Researcher: The surface this minibinder covers is mostly loops, rich in methionine and proline, with some helix and several charged residues. It belongs to the bacterial protein azurin.

Target sequence: MNIIILFLSAFLSFSTATNPGTNVATEITVEANDRMQFDTKEISVKAGEKITLTLKHVGKLPKQAMGHNWVLLKEGVVVKDFAMEAMKAKDNDYLPKDSKDVIVATELLGGGETDTITFEAPAKGTYTFICTFPGHYGIMQGTFVVS

Starting binder, 94 residues: QKSKEEIKKIMKKYKKEFEDEELVKSEKVRDMLIGFINIILKFLKEDPTRDQFKEGVKTVAKAMQEGVENSDFFSDEEKETYKEYVEKLLKIID

Folding the sequences together gives this model.
Amino acid sequence: MNIIILFLSAFLSFSTATNPGTNVATEITVEANDRMQFDTKEISVKAGEKITLTLKHVGKLPKQAMGHNWVLLKEGVVVKDFAMEAMKAKDNDYLPKDSKDVIVATELLGGGETDTITFEAPAKGTYTFICTFPGHYGIMQGTFVVS
Amino acid sequence: QKSKEEIKKIMKKYKKEFEDEELVKSEKVRDMLIGFINIILKFLKEDPTRDQFKEGVKTVAKAMQEGVENSDFFSDEEKETYKEYVEKLLKIID
Repeated sequence: MNIIILFLSAFLSFSTATNPGTNVATEITVEANDRMQFDTKEISVKAGEKITLTLKHVGKLPKQAMGHNWVLLKEGVVVKDFAMEAMKAKDNDYLPKDSKDVIVATELLGGGETDTITFEAPAKGTYTFICTFPGHYGIMQGTFVVS
Repeated sequence: QKSKEEIKKIMKKYKKEFEDEELVKSEKVRDMLIGFINIILKFLKEDPTRDQFKEGVKTVAKAMQEGVENSDFFSDEEKETYKEYVEKLLKIID
């Protein structure tokens, strides 16, 4: 009975951790590899959340040959058209300067590199994230759902 | 000039041979070539015109080739092997 009470106290302690009226912080890790893959195709968050997203390039290949970023596009962006524009932006690591279509982006990473960004979840909706390194967008694409 | 279905079949065969380590010993070169084939196959799924397909593939091939050539990460042998297979794959789509 007393040993069980200690477990029950741990369960009850969980129920008291609410913080009304503040943004919920969400930490997300996305991995990208030398096979041109993100480890996830869908990310789901709640409106009002502050997001801390870490991209990890878990491969070995260099930025110049197998570079990966994580780029969140505004709702309604035609992904193929944006990706073709991004391909021309080699001098800015394949991210168009001052793009109106980008909510947030990580740096372009080579193997073993990591980048962390912090942003507020955009309005409720469904958004697309991609890698903008030439040719990667079709495979390295997923949905970012804000509910 | 090969049909889209013939191109798809040939690309899947090359991809399997690279995955099975039959043609290329270097993992770095295999990963680059498999990545390139996956891009080609993805473009085919988008049902492009032949000109859109060829232009798109050539543009990506140039960017990836420059990345390999300008990196100290690849040996001279690895750079040459990558170049040779990219040229073979580009001929298939020509």

Modeller: The binder meets it with helices 2 and 3 and a loop. All structures and outcomes here are predictions, so experiments might show otherwise. Each variant is compared with the parent sequence, the best so far, and only a predicted gain is carried forward.

Researcher: The binder's Thr59, in helix 3, rests against target Met87. What does T59I do?

Modeller: Predicted binding is about unchanged. Ile59 only grazes Met87, while binder Glu46 gains a hydrogen bond to target Tyr137. Extra hydrophobicity here seems to offer little.

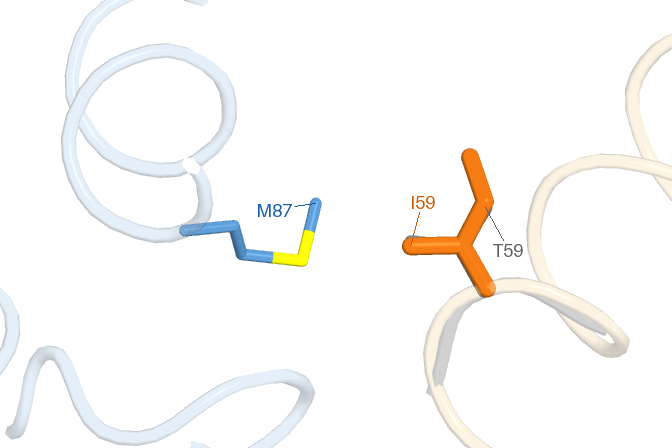
T59I beside target Met87, with the old side chain gray, the new one orange and target residues blue. Only one of the repeated predictions is pictured each time, with dashes for its possible hydrogen bonds; the text follows the consensus of the predictions, so the two can differ.

Researcher: Gly35, in the binder's helix 2, hardly reaches target Met36. What about G35P?

Modeller: It is predicted to improve binding and joins the parent sequence. Pro35 nestles against target Arg35, Met36 and Met66, and the Glu46 hydrogen bond appears again, though binder Lys28 and Met32 lose target Leu61 and Met66, respectively. Proline often strains helices, but filling this space probably outweighs that cost.

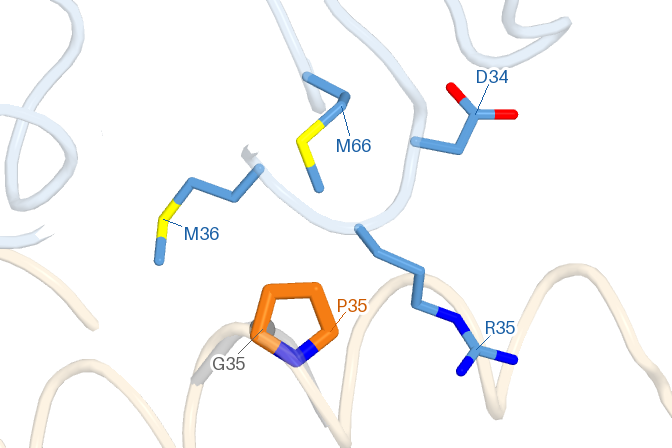
G35P with target Asp34, Arg35, Met36 and Met66.

Researcher: In the binder's loop, Phe73 covers target Lys60, Leu61 and Pro62, while Phe74 covers Leu61, Pro62 and Ala65. How does F73V/F74W fare?

Modeller: It gives a large predicted loss. Trp74 keeps the same partners, but Val73 retains only Pro62. Valine may be too short or tryptophan too bulky; the pair cannot tell us which.

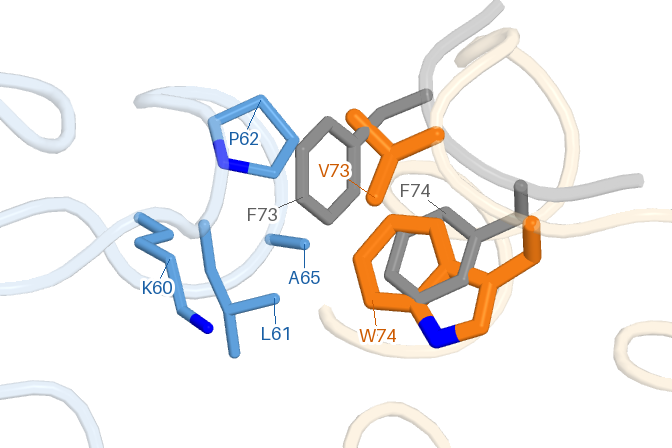
F73V/F74W with target Lys60, Leu61, Pro62 and Ala65.

Researcher: Binder Glu46, in helix 2, forms a salt bridge with target Lys80 besides its hydrogen bond to Tyr137. And E46K?

Modeller: That variant is predicted to bind far worse. Lys46 finds no lasting partner. Reversing the charge removes both interactions and probably repels Lys80.

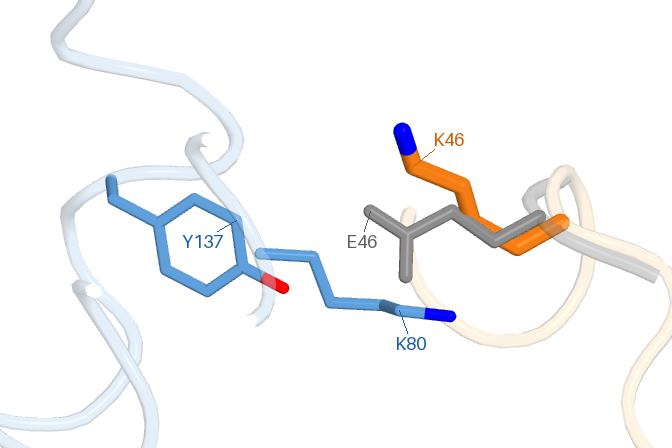
E46K with target Lys80 and Tyr137.

Researcher: P35E/E46W replaces both that glutamate and the proline lying against target Arg35, Met36 and Met66. What happens?

Modeller: It badly underperforms in silico. The binder cannot be placed reliably, so its new contacts are unknown. Losing the proline's fit, the salt bridge or both could be responsible.

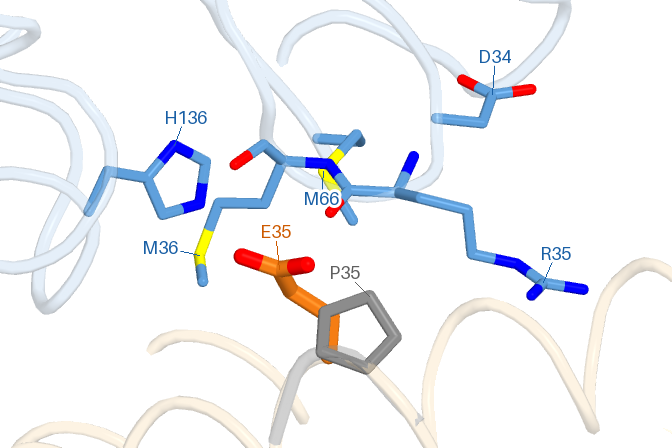
P35E laid onto the parent's pose, with target Asp34, Arg35, Met36, Met66 and His136.

Researcher: Binder Asn38, in helix 2, skims target Met36 and Ile139. What comes of N38I?

Modeller: It is neutral in silico. Ile38 sits more closely against both, while binder Val60 loses target Gly135, so the changes may cancel.

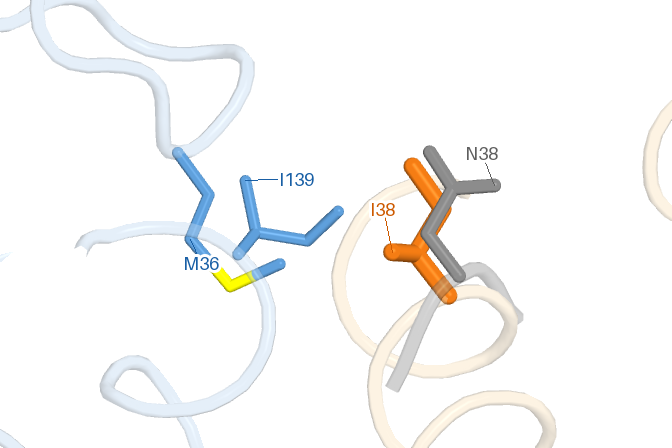
N38I with target Met36 and Ile139.

Researcher: In helix 3, binder Glu66 pairs with target Lys90, and Gly67 brushes target Gln64 and Ala65. What about E66Q/G67D?

Modeller: The predicted loss is large. Gln66 disengages and Asp67 takes over the salt bridge, but the binder shifts: its Glu46 loses both partners and its Val60 leaves target Pro134. Moving the charge may pull the interface out of register, though neither substitution is isolated.

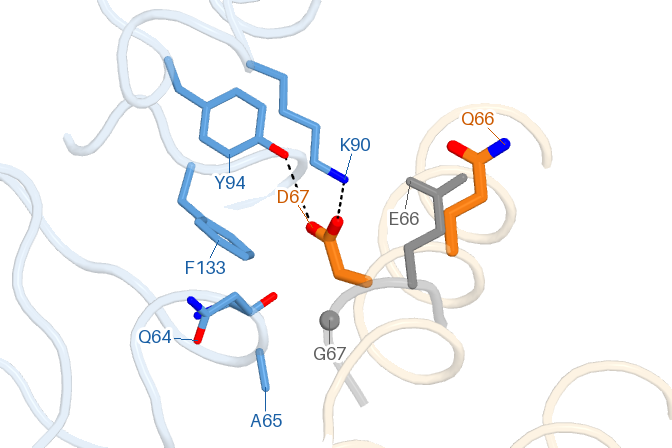
E66Q/G67D with target Gln64, Ala65, Lys90, Tyr94 and Phe133.

Researcher: Next along that helix, Val68 lightly touches target Ala65. What does V68G do?

Modeller: It is predicted to impair binding severely. Gly68 has no stable target contact, the Glu46 salt bridge breaks, and binder Val60 and Phe74 lose target Gly135 and Pro62, respectively. Flexible glycine probably loosens the helix and its surroundings.

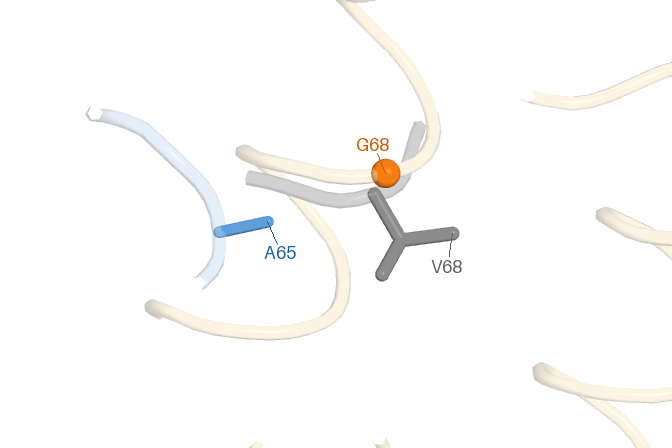
V68G beside target Ala65.

Researcher: Also in helix 3, Gly56 has no lasting target partner and Ala63 meets target Pro134. How does G56Q/A63V fare?

Modeller: It brings a predicted gain, and both substitutions enter the parent sequence. Gln56 reaches target Met84, and Val63 spans Phe133 and Pro134. Binder Asp31 settles against target Arg35, and binder Glu46 against Lys80 and Tyr137, although Phe74 leaves target Ala65. The larger side chains plausibly fill gaps, but their contributions cannot be separated.

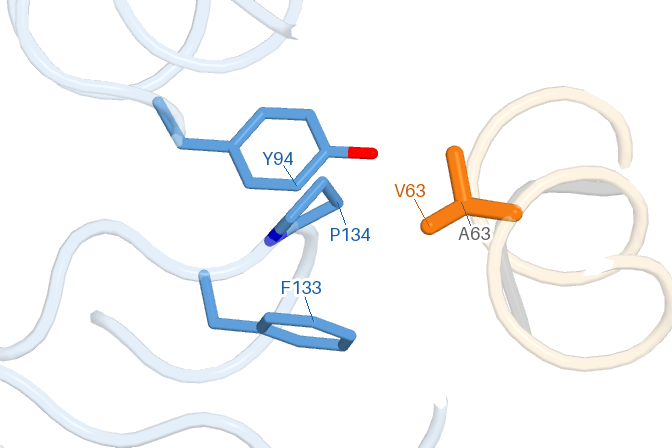
A63V with target Tyr94, Phe133 and Pro134.

Researcher: Binder Asn38 now leans on target Ile139. And N38S?

Modeller: Predicted binding holds about level. Ser38 only skims target Met36 and Ile139. With isoleucine also neutral, this position seems tolerant.

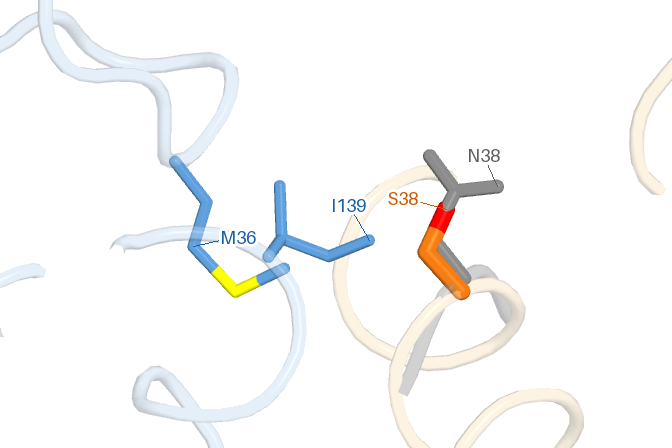
N38S with target Met36 and Ile139.

Researcher: Binder Val60, in helix 3, lies against target Pro134. What about V60T?

Modeller: It is predicted to bind worse. Thr60 makes only glancing contact with target Met87, Pro134 and Gly135. Threonine resembles valine in shape, so its hydroxyl probably suits this nonpolar patch poorly.

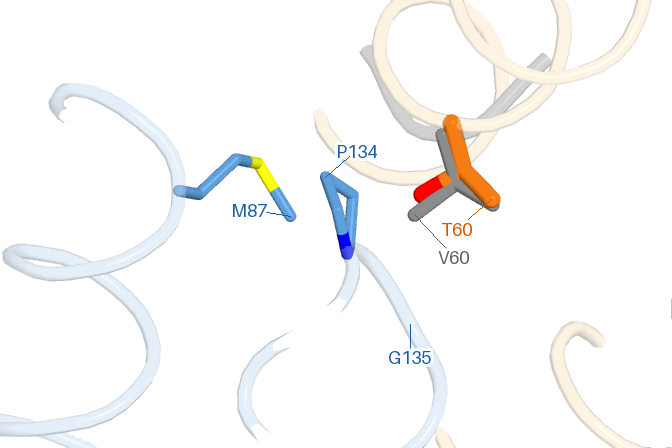
V60T with target Met87, Pro134 and Gly135.

Researcher: Binder Met32, in helix 2, touches target Leu61 and Ala65. What follows from M32F?

Modeller: A large predicted loss follows. Phe32 keeps Leu61 and trades Ala65 for Met66, while binder Asp31 and Pro35 lose their close contact with target Asp34 and Arg35, respectively. The rigid ring may displace neighbours that flexible methionine accommodates.

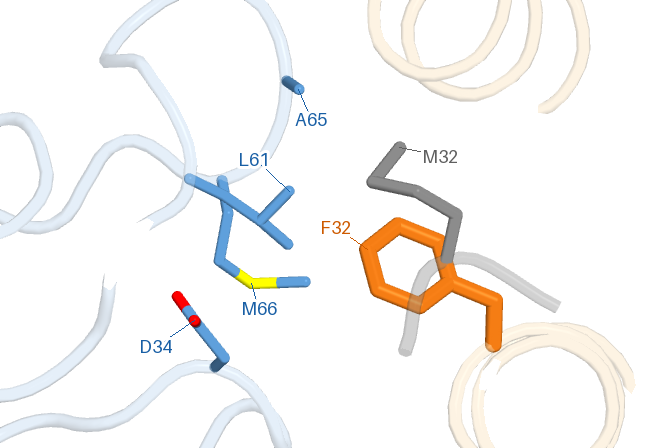
M32F with target Asp34, Leu61, Ala65 and Met66.

Researcher: Back at binder Phe73, over target Lys60, Leu61 and Pro62, what does F73L do?

Modeller: Little changes in predicted binding. Leu73 holds Leu61 and Pro62, though binder Phe74 loses Pro62. An aromatic ring appears unnecessary at position 73 if a hydrophobic side chain reaches far enough.

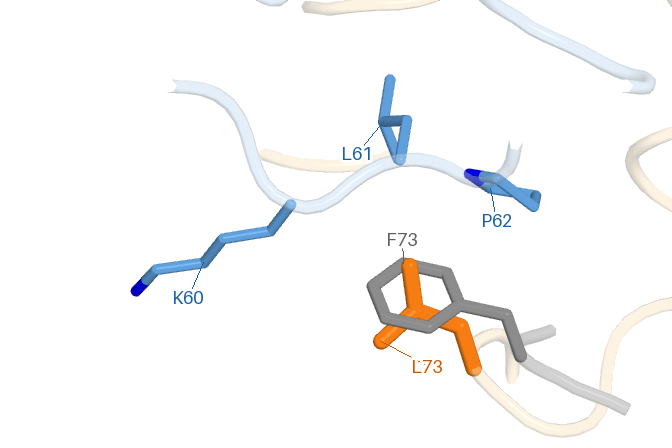
F73L with target Lys60, Leu61 and Pro62.

Researcher: In binder helix 3, Glu55 lacks a persistent target contact, while Val60 meets target Pro134. And E55F/V60T?

Modeller: The pair is predicted to bind much worse. Phe55 reaches target Met84, and Thr60 again sits loosely. Contacts appear with target Tyr94, Gly135 and Ile139, but binder Asp31 fits less closely against target Asp34 and Arg35, as does Glu46 against target Lys80. Since V60T alone costs less, E55F probably adds to the damage.

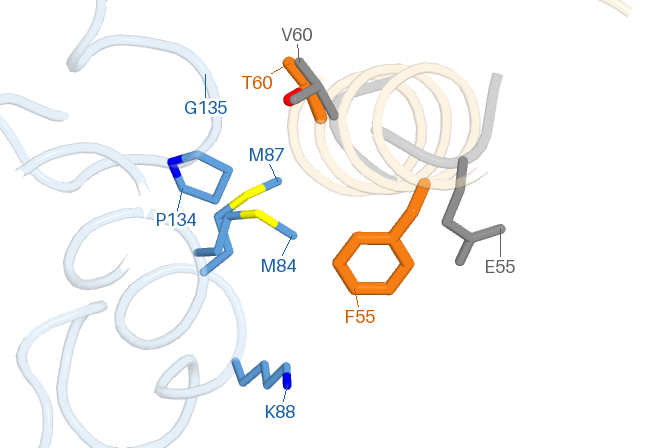
E55F/V60T with target Met84, Met87, Lys88, Pro134 and Gly135.

Researcher: Asp47, in a binder loop, has no regular target partner. What about D47E?

Modeller: It roughly ties with the parent sequence in silico. Glu47 bridges to target Lys80 and binder Lys42 hydrogen-bonds to the backbone of target Gly138, but binder Glu46 loses Lys80 and Tyr137. One acid apparently stands in for another.

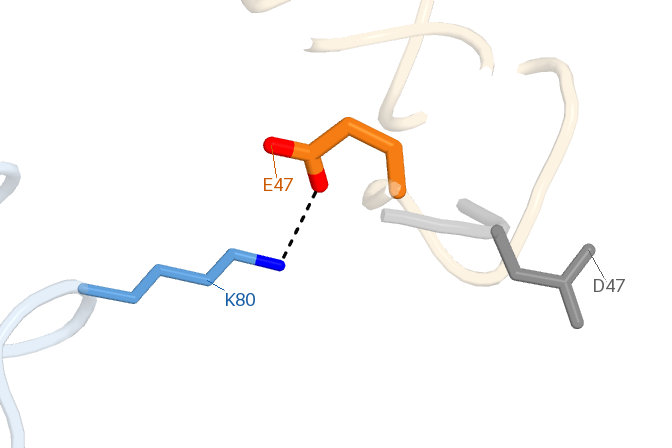
D47E near target Lys80, with the old binder laid onto the new pose.

Researcher: Binder Thr59 and Val60 contact target Met87 and Pro134, respectively. How does T59H/V60T fare?

Modeller: It underperforms in silico. His59 stays against Met87 and hydrogen-bonds to its backbone, while Thr60 makes only faint contacts. The loss resembles that of V60T alone, suggesting histidine offers little compensation.

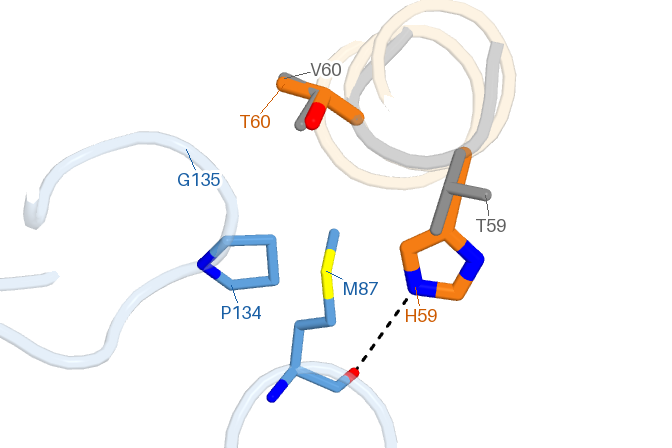
T59H/V60T with target Met87, Pro134 and Gly135.

Researcher: Binder Lys42, in helix 2, rests on target Gly138. What does K42Q do?

Modeller: Binding is predicted to stay much the same. Gln42 keeps that contact, although binder Asp31 fits less snugly against target Arg35. The positive charge seems dispensable.

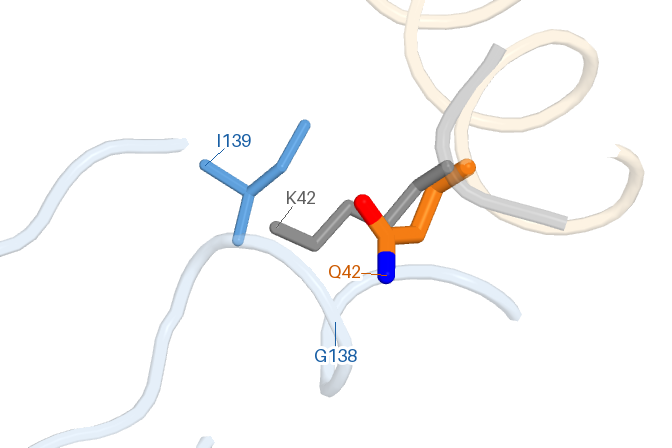
K42Q with target Gly138 and Ile139.

Researcher: Which design comes out best overall?

Modeller: The one carrying G35P/G56Q/A63V, which has a confidently modelled interface and is predicted to bind better than the start.

Its sequence: QKSKEEIKKIMKKYKKEFEDEELVKSEKVRDMLIPFINIILKFLKEDPTRDQFKEQVKTVAKVMQEGVENSDFFSDEEKETYKEYVEKLLKIID

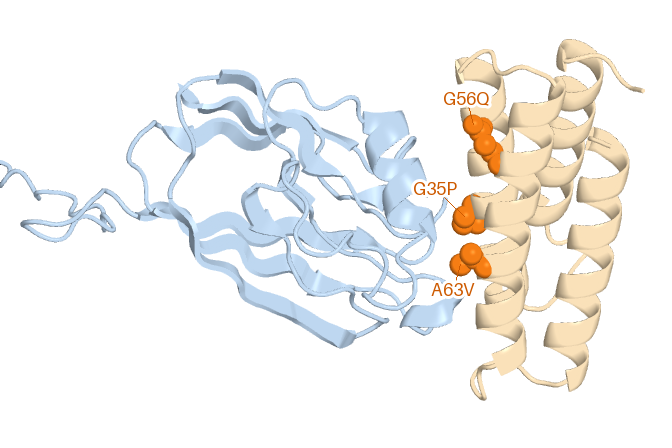
The final complex, with the target pale blue, the binder pale orange and side chains that differ from the start as orange spheres.

Researcher: So what does this target want from a binder?

Modeller: The predictions favor compact nonpolar side chains on azurin's hydrophobic loops: binder Pro35 against target Met36 and Met66, and binder Val60 against target Pro134. They favor binder Val63 and Gln56 as a pair, extending coverage to target Phe133 and Met84. Around target Leu61, they prefer flexible methionine at binder position 32 and phenylalanine or leucine at 73, beside Phe74. Binder Ile39 and Phe43 add hydrophobic contacts, and Asp31 pairs with target Arg35, though no variant alters these three.

They also favor acids facing target Lys80 and Lys90, supplied by binder Glu46 and Glu66, with firmer evidence for the former. Binder positions 38, 42, 47 and 59 tolerate the substitutions tried. The predictions argue against lysine at 46, threonine at 60, phenylalanine at 32, glycine at 68, and new contacts that come at the price of unseating the rest of the interface.